# Tuning a minibinder against an EAL domain-containing protein

The target was an EAL domain-containing protein from Planctomycetota.

Target sequence: MDTKVVLDELMELLEKNGVKIRKDSLGGGGSGLCKLKEGYFFFWDIDSNSYENALNCARAVKEIVDIETIYLRPEVREFIENH

Starting minibinder: SIAFLLSPEGYYELRRKYDEGEDMDLLGRQLVAVMDAIGVEEILHGGPIYDMETLRRMAEKGDISDALKKFMLKVAKVWFQEKGILPMDPNQ

Predicted complex (target, then binder):
Amino acid sequence: MDTKVVLDELMELLEKNGVKIRKDSLGGGGSGLCKLKEGYFFFWDIDSNSYENALNCARAVKEIVDIETIYLRPEVREFIENH
Amino acid sequence: SIAFLLSPEGYYELRRKYDEGEDMDLLGRQLVAVMDAIGVEEILHGGPIYDMETLRRMAEKGDISDALKKFMLKVAKVWFQEKGILPMDPNQ
């Protein structure tokens, strides 16, 4: 399983659902989701490894997206369900 | 004091405290105040979802983890750059 591919697909899914992605070199320590009054932002820390970022992104997807109502590649669905 | 925390000088002071490990309980309270002031309503980072009421209570008890402090600094940096309070990074 290529976590970079999974991460890219998860971030696309967030964007399709109105989440703004903010990519930055933020010193490591993982990515996260914030709800602000103007909407949701996912902060992607490029200094963190792809697995940590994918894990946090999958958690954000579970909060934002009703994954039971959409098609997901089996690898991506399994990643969301297994974390 | 909140006006200071929403200034470039305030951001760099909070970053310095984190990097040096200085006054970490106060830093947690200051970072939560910044999150509140910029309009954050909820945070999901590595753990359960925290709303601002919960974050305020955690800050008063000294329960804001170092990881969560670091994440709040990340949010503050990006927000301040987008509002023109901090300059954009040259590598962006």

All structures and binding effects described here came from computed models of the complex, and none was measured.

## Round 1: F71K

F71, in the binder's fifth helix, rested against target residues G32, C34 and F43. Predicted affinity after F71K stood far below that of the starting design, which remained the running best. The lysine only grazed the target's G30, S31 and G32. Trading a ring that covered C34 and F43 for a charged chain probably left this nonpolar patch poorly matched.

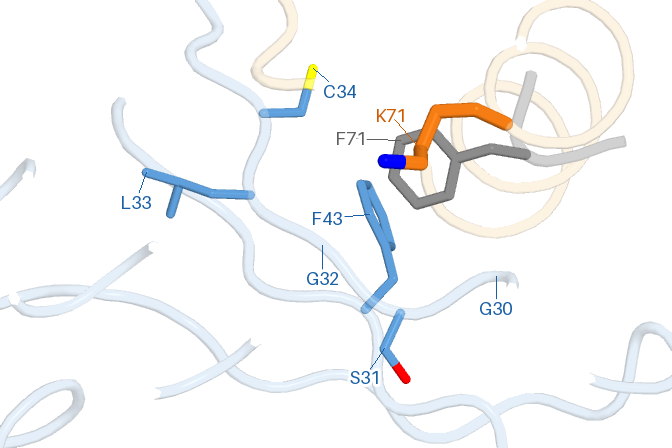
F71K beside target G32, C34 and F43, with the old side chain gray, the new one orange and target residues blue. Each close-up shows one of several predicted models, with close polar atoms joined by dashes; the discussion ignores those that don't recur across predictions.

## Round 2: G39L

The binder's G39 sat in a loop, its backbone hydrogen-bonded to that of target K37. Were the binder to take on G39L, the models indicated, the result would be a large loss of binding. The leucine could not be placed reliably, so any explanation is tentative, but the loop may need a backbone shape that glycine adopts more easily.

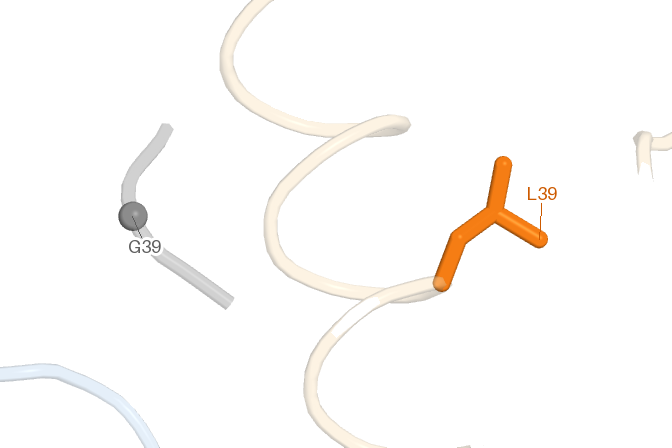
G39L, with the variant laid onto the earlier design's pose.

## Round 3: V78G

V78, in the binder's fifth helix, leaned on target R22 and F43. As a result of V78G, predicted affinity roughly held, and the valine stayed. Glycine hardly reached either partner, while other contacts came and went, suggesting that this packing was dispensable or offset elsewhere.

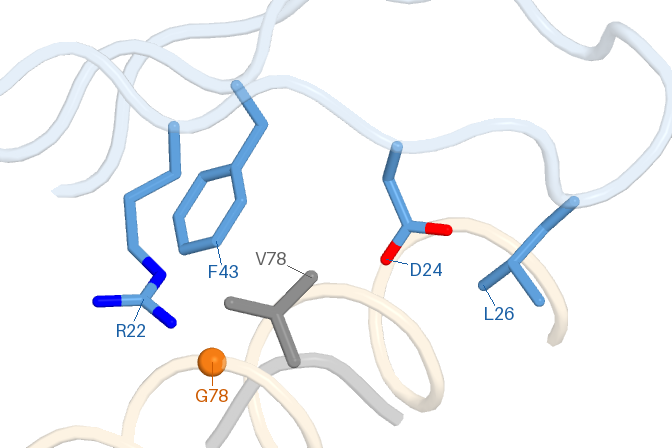
V78G near target R22, D24, L26 and F43.

## Round 4: F71Y

F71Y added a hydroxyl to the binder ring that covered target G32, C34 and F43. In this binder, it reduced predicted binding. Tyrosine touched the target's S31, G32 and F43 and hydrogen-bonded to the G32 backbone, but lost C34. The new bond may not have repaid the cost of taking a polar group out of water.

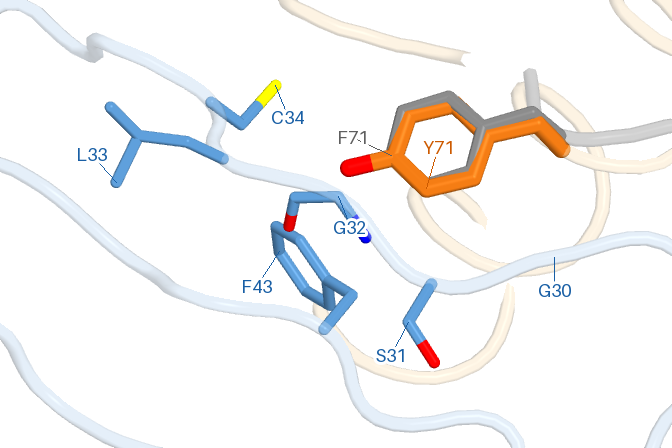
F71Y among target S31, G32, C34 and F43.

## Round 5: I49L

I49, on the binder's second strand, lay against target E63. Computed affinity after I49L stood about level with that of the running best, so the mutation was not kept. Leucine only brushed E63, which implies that this contact contributed little.

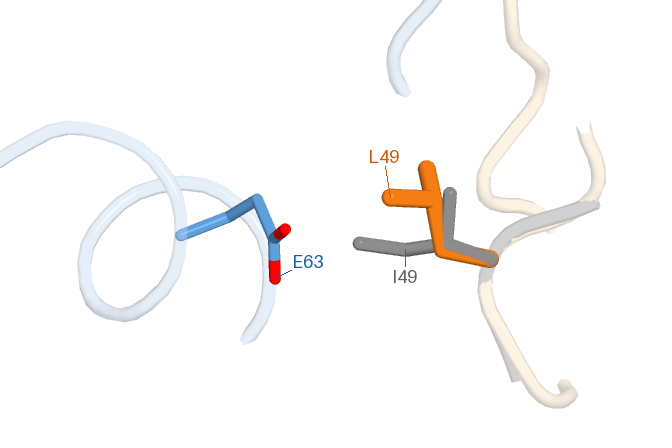
I49L next to target E63.

## Round 6: E41Q

E41, on the binder's first strand, engaged target K35 through packing, a salt bridge and a backbone hydrogen bond. Taking on E41Q would be expected to leave binding essentially unchanged. Glutamine gave up the salt bridge but kept the backbone bond and touched target K35, L36 and K37. The charge therefore seemed optional, although the running best retained it.

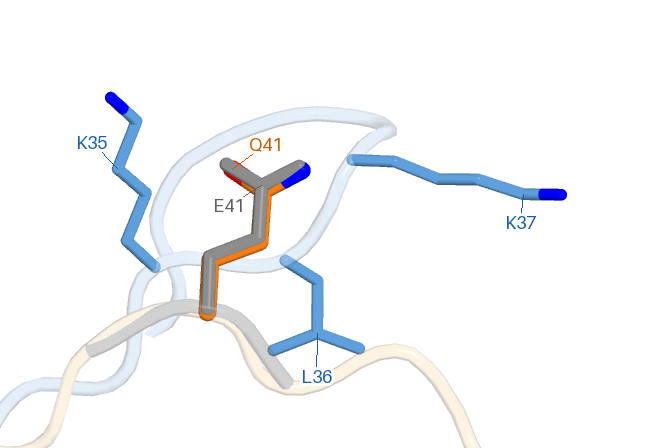
E41Q alongside target K35, L36 and K37.

## Round 7: F71H

F71H put a smaller, more polar ring where the binder met target G32, C34 and F43. As a result, modelled affinity decreased. Histidine kept only G32, and the binder's H45 lost contacts with target G30 and S31. Uncovering the nonpolar patch was again a plausible cost.

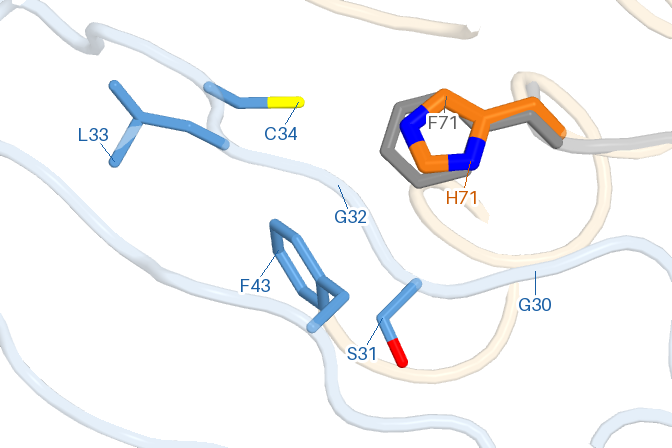
F71H facing target G32, C34 and F43.

## Round 8: I38W

I38, in the binder's third helix, made only glancing contact with target L36. Here I38W reduced predicted binding. Tryptophan engaged L36 no better, and the backbone bond between binder G39 and target K37 disappeared. The extra bulk may have disturbed the adjoining loop.

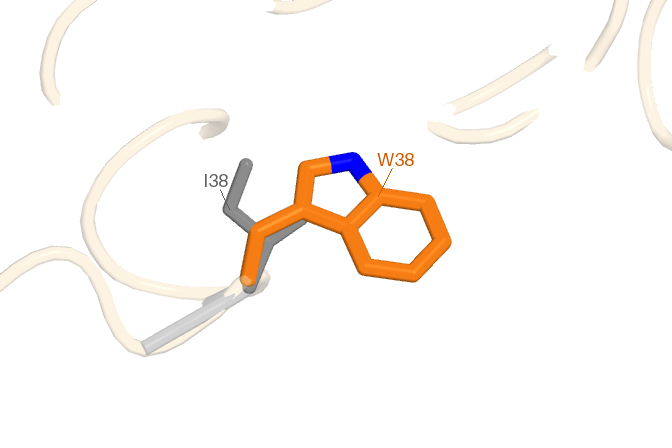
I38W, with no target residue near enough to show.

## Round 9: F71T

F71T replaced the binder ring lying on target G32, C34 and F43 with a short, branched side chain. Predicted affinity stood roughly level with that of the running best, which kept its phenylalanine. Threonine still touched F43, while binder V40 and K74 picked up target C34 and F43, respectively. A ring was apparently not essential, and the trouble with lysine, tyrosine and histidine may have been polar groups reaching farther into the site.

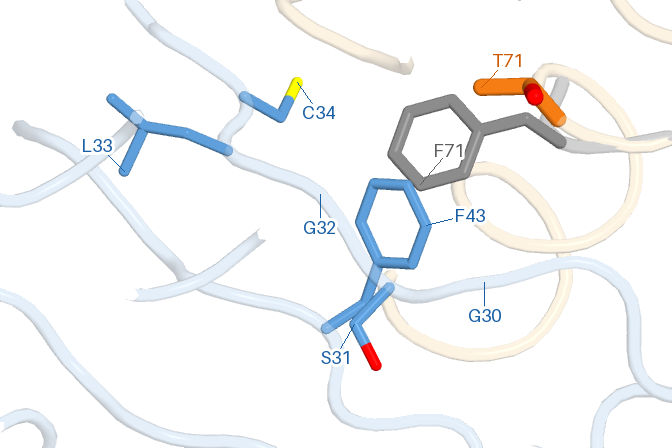
F71T with target G32, C34 and F43.

## Round 10: P48R

P48, on the binder's second strand, had no consistent contact with the target. With P48R, the expected result was an improvement in binding, and this variant became the running best. Arginine found no lasting partner either. Elsewhere, binder K70, K74 and Q92 gained contacts with target G29, D24 and K23, respectively, while binder H45 and I49 lost some. Removing proline may have relaxed the strand, but the contacts did not settle the cause.

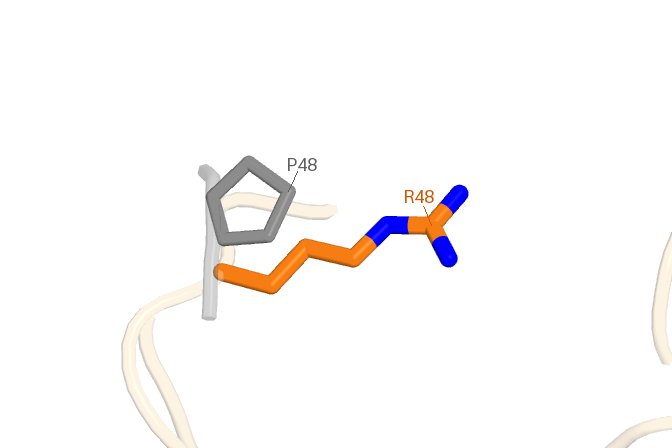
P48R, with no target residue within drawing range.

## Round 11: E42W

In the new running best, binder E42 paired with the backbone of target K35 and sat near the like-charged target E63. After E42W, computed affinity more or less held, and the mutation was set aside. Tryptophan preserved the backbone bond and spread over the target's L33, K35, Y40 and E63. Since added packing and removal of the charge brought no clear gain, the backbone probably mattered most here.

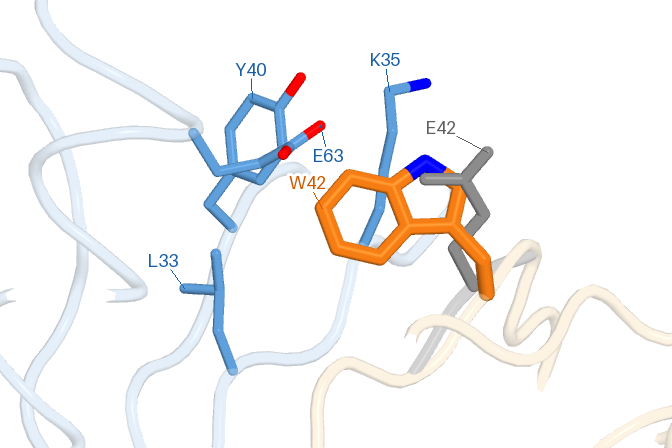
E42W against target L33, K35, Y40 and E63.

## Round 12: L44W

L44, on the binder's first strand, bonded to the backbone of target L33 and nestled against L33, R59 and A60. L44W weakened modelled binding. Tryptophan kept the backbone bond and most of the packing but exchanged target R59 for E63. Leucine's size probably suited this spot between target strand and helix better.

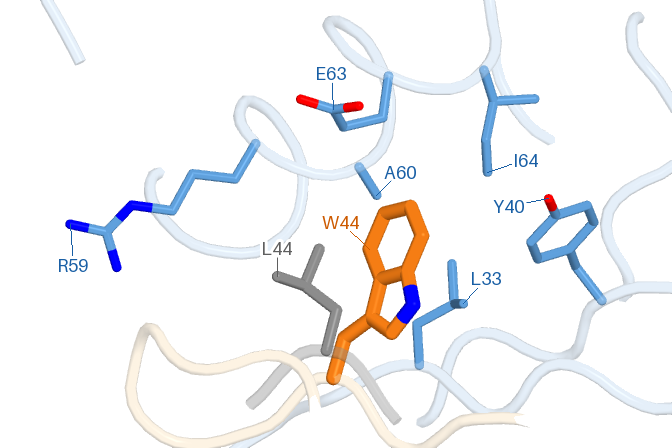
L44W among target L33, R59, A60 and E63.

## Round 13: V40Y

The binder's loop residue V40 touched target L36. Predicted affinity after V40Y fell far below that of the running best. The tyrosine reached both C34 and L36 on the target, so its contacts alone did not explain the drop. A large ring with a polar tip may have fitted poorly so close to the paired strands.

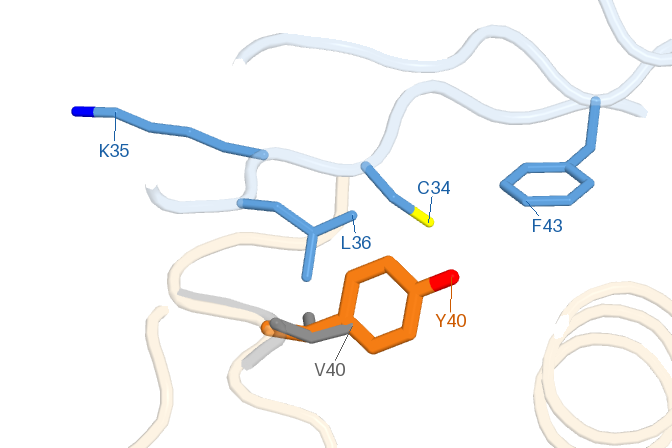
Binder mutation V40Y near target C34, K35, L36 and F43.

## Round 14: K74A

K74, in the binder's fifth helix, lay against target D24 and L26 and formed a salt bridge with target D45. Taking on K74A was predicted to improve binding, and it joined P48R in the running best. Alanine lost the salt bridge and L26, kept D24 and gained target F43. A small nonpolar group may have let the helix settle against that ring, and exposed salt bridges often add little because water competes for both charges.

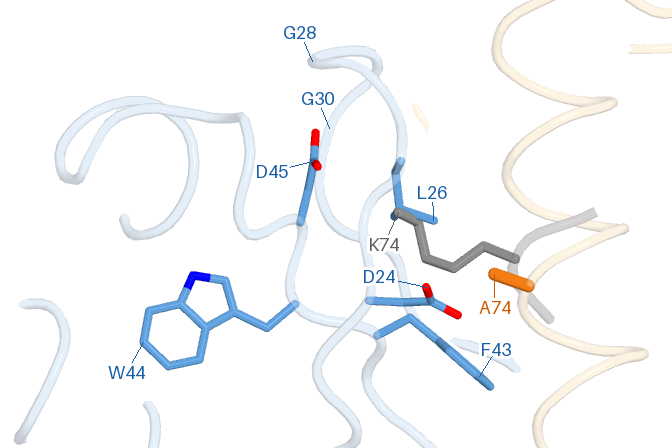
K74A with target D24, L26, F43 and D45.

## Round 15: E20A

E20, in the binder's second helix, made no stable contact with the target. Following E20A, predicted affinity held about steady, and the glutamate stayed. Alanine made no stable contact either, as would be expected for a position outside the interface.

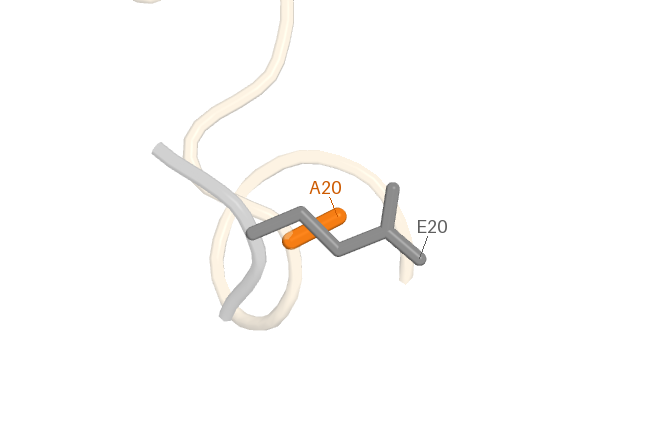
E20A, with no target residue close enough to appear.

## Round 16: F80L

F80 belonged to the binder's fifth helix but had no persistent target partner. In this binder, F80L boosted predicted binding and was carried forward. Leucine also lacked a partner, though binder H45 regained a hydrogen bond to the backbone of target G29. The effect was presumably indirect, perhaps through the binder's internal packing.

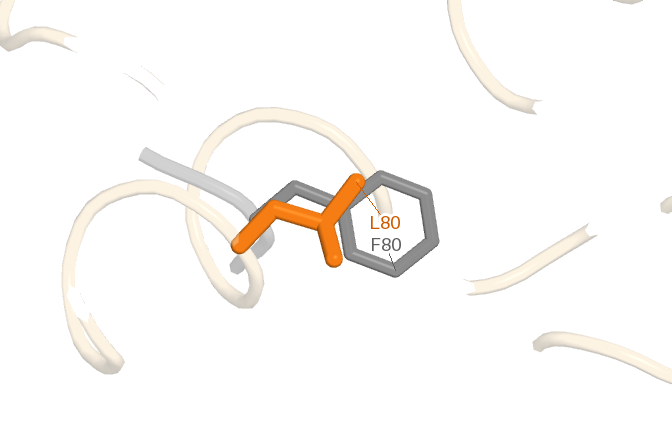
F80L, with no target residue near enough to draw.

## The final design

The best design carried P48R+K74A+F80L and was predicted to bind far better than the start.

Final sequence: SIAFLLSPEGYYELRRKYDEGEDMDLLGRQLVAVMDAIGVEEILHGGRIYDMETLRRMAEKGDISDALKKFMLAVAKVWLQEKGILPMDPNQ

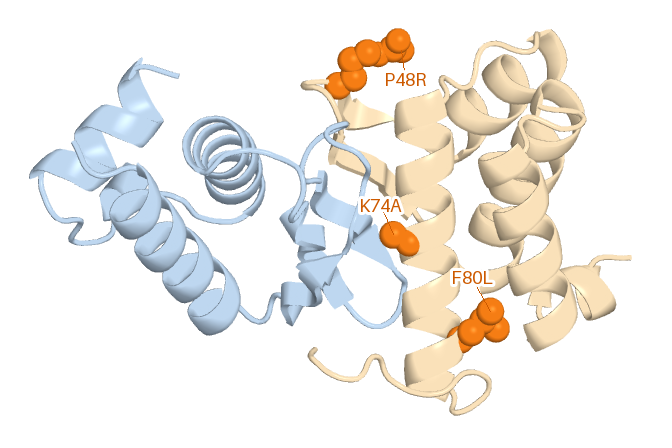
The final complex, with the target pale blue, the binder pale orange and the side chains changed by P48R+K74A+F80L as orange spheres.

## What this target wants from a binder

The predictions favored a binder that pairs its backbone with the target's L33, K35 and K37, here through binder G39, E41, E42 and L44. Positions 41 and 42 accepted glutamine and tryptophan, respectively. Their neighbours were less forgiving: the models preferred isoleucine at 38, glycine at 39, valine at 40 and leucine at 44 to the bulkier replacements tried, especially at 39 and 40.

They also favored nonpolar cover for target C34 and F43, supplied by the binder's F71, A74, V75 and, less critically, V78. Position 71 took phenylalanine or threonine, whereas tyrosine, histidine and above all lysine were disfavored. At 74, a small alanine beat a salt-bridging lysine. Binder K77 formed a salt bridge with target D24, and binder E82 with target K20 and R22, but neither position was varied.

Away from direct contact, the models preferred arginine to proline at binder position 48 and leucine to phenylalanine at 80, so residues behind the interface deserve attention too. At the interface, they argued against crowding the strand-pairing segment or pushing long polar side chains into the nonpolar patch.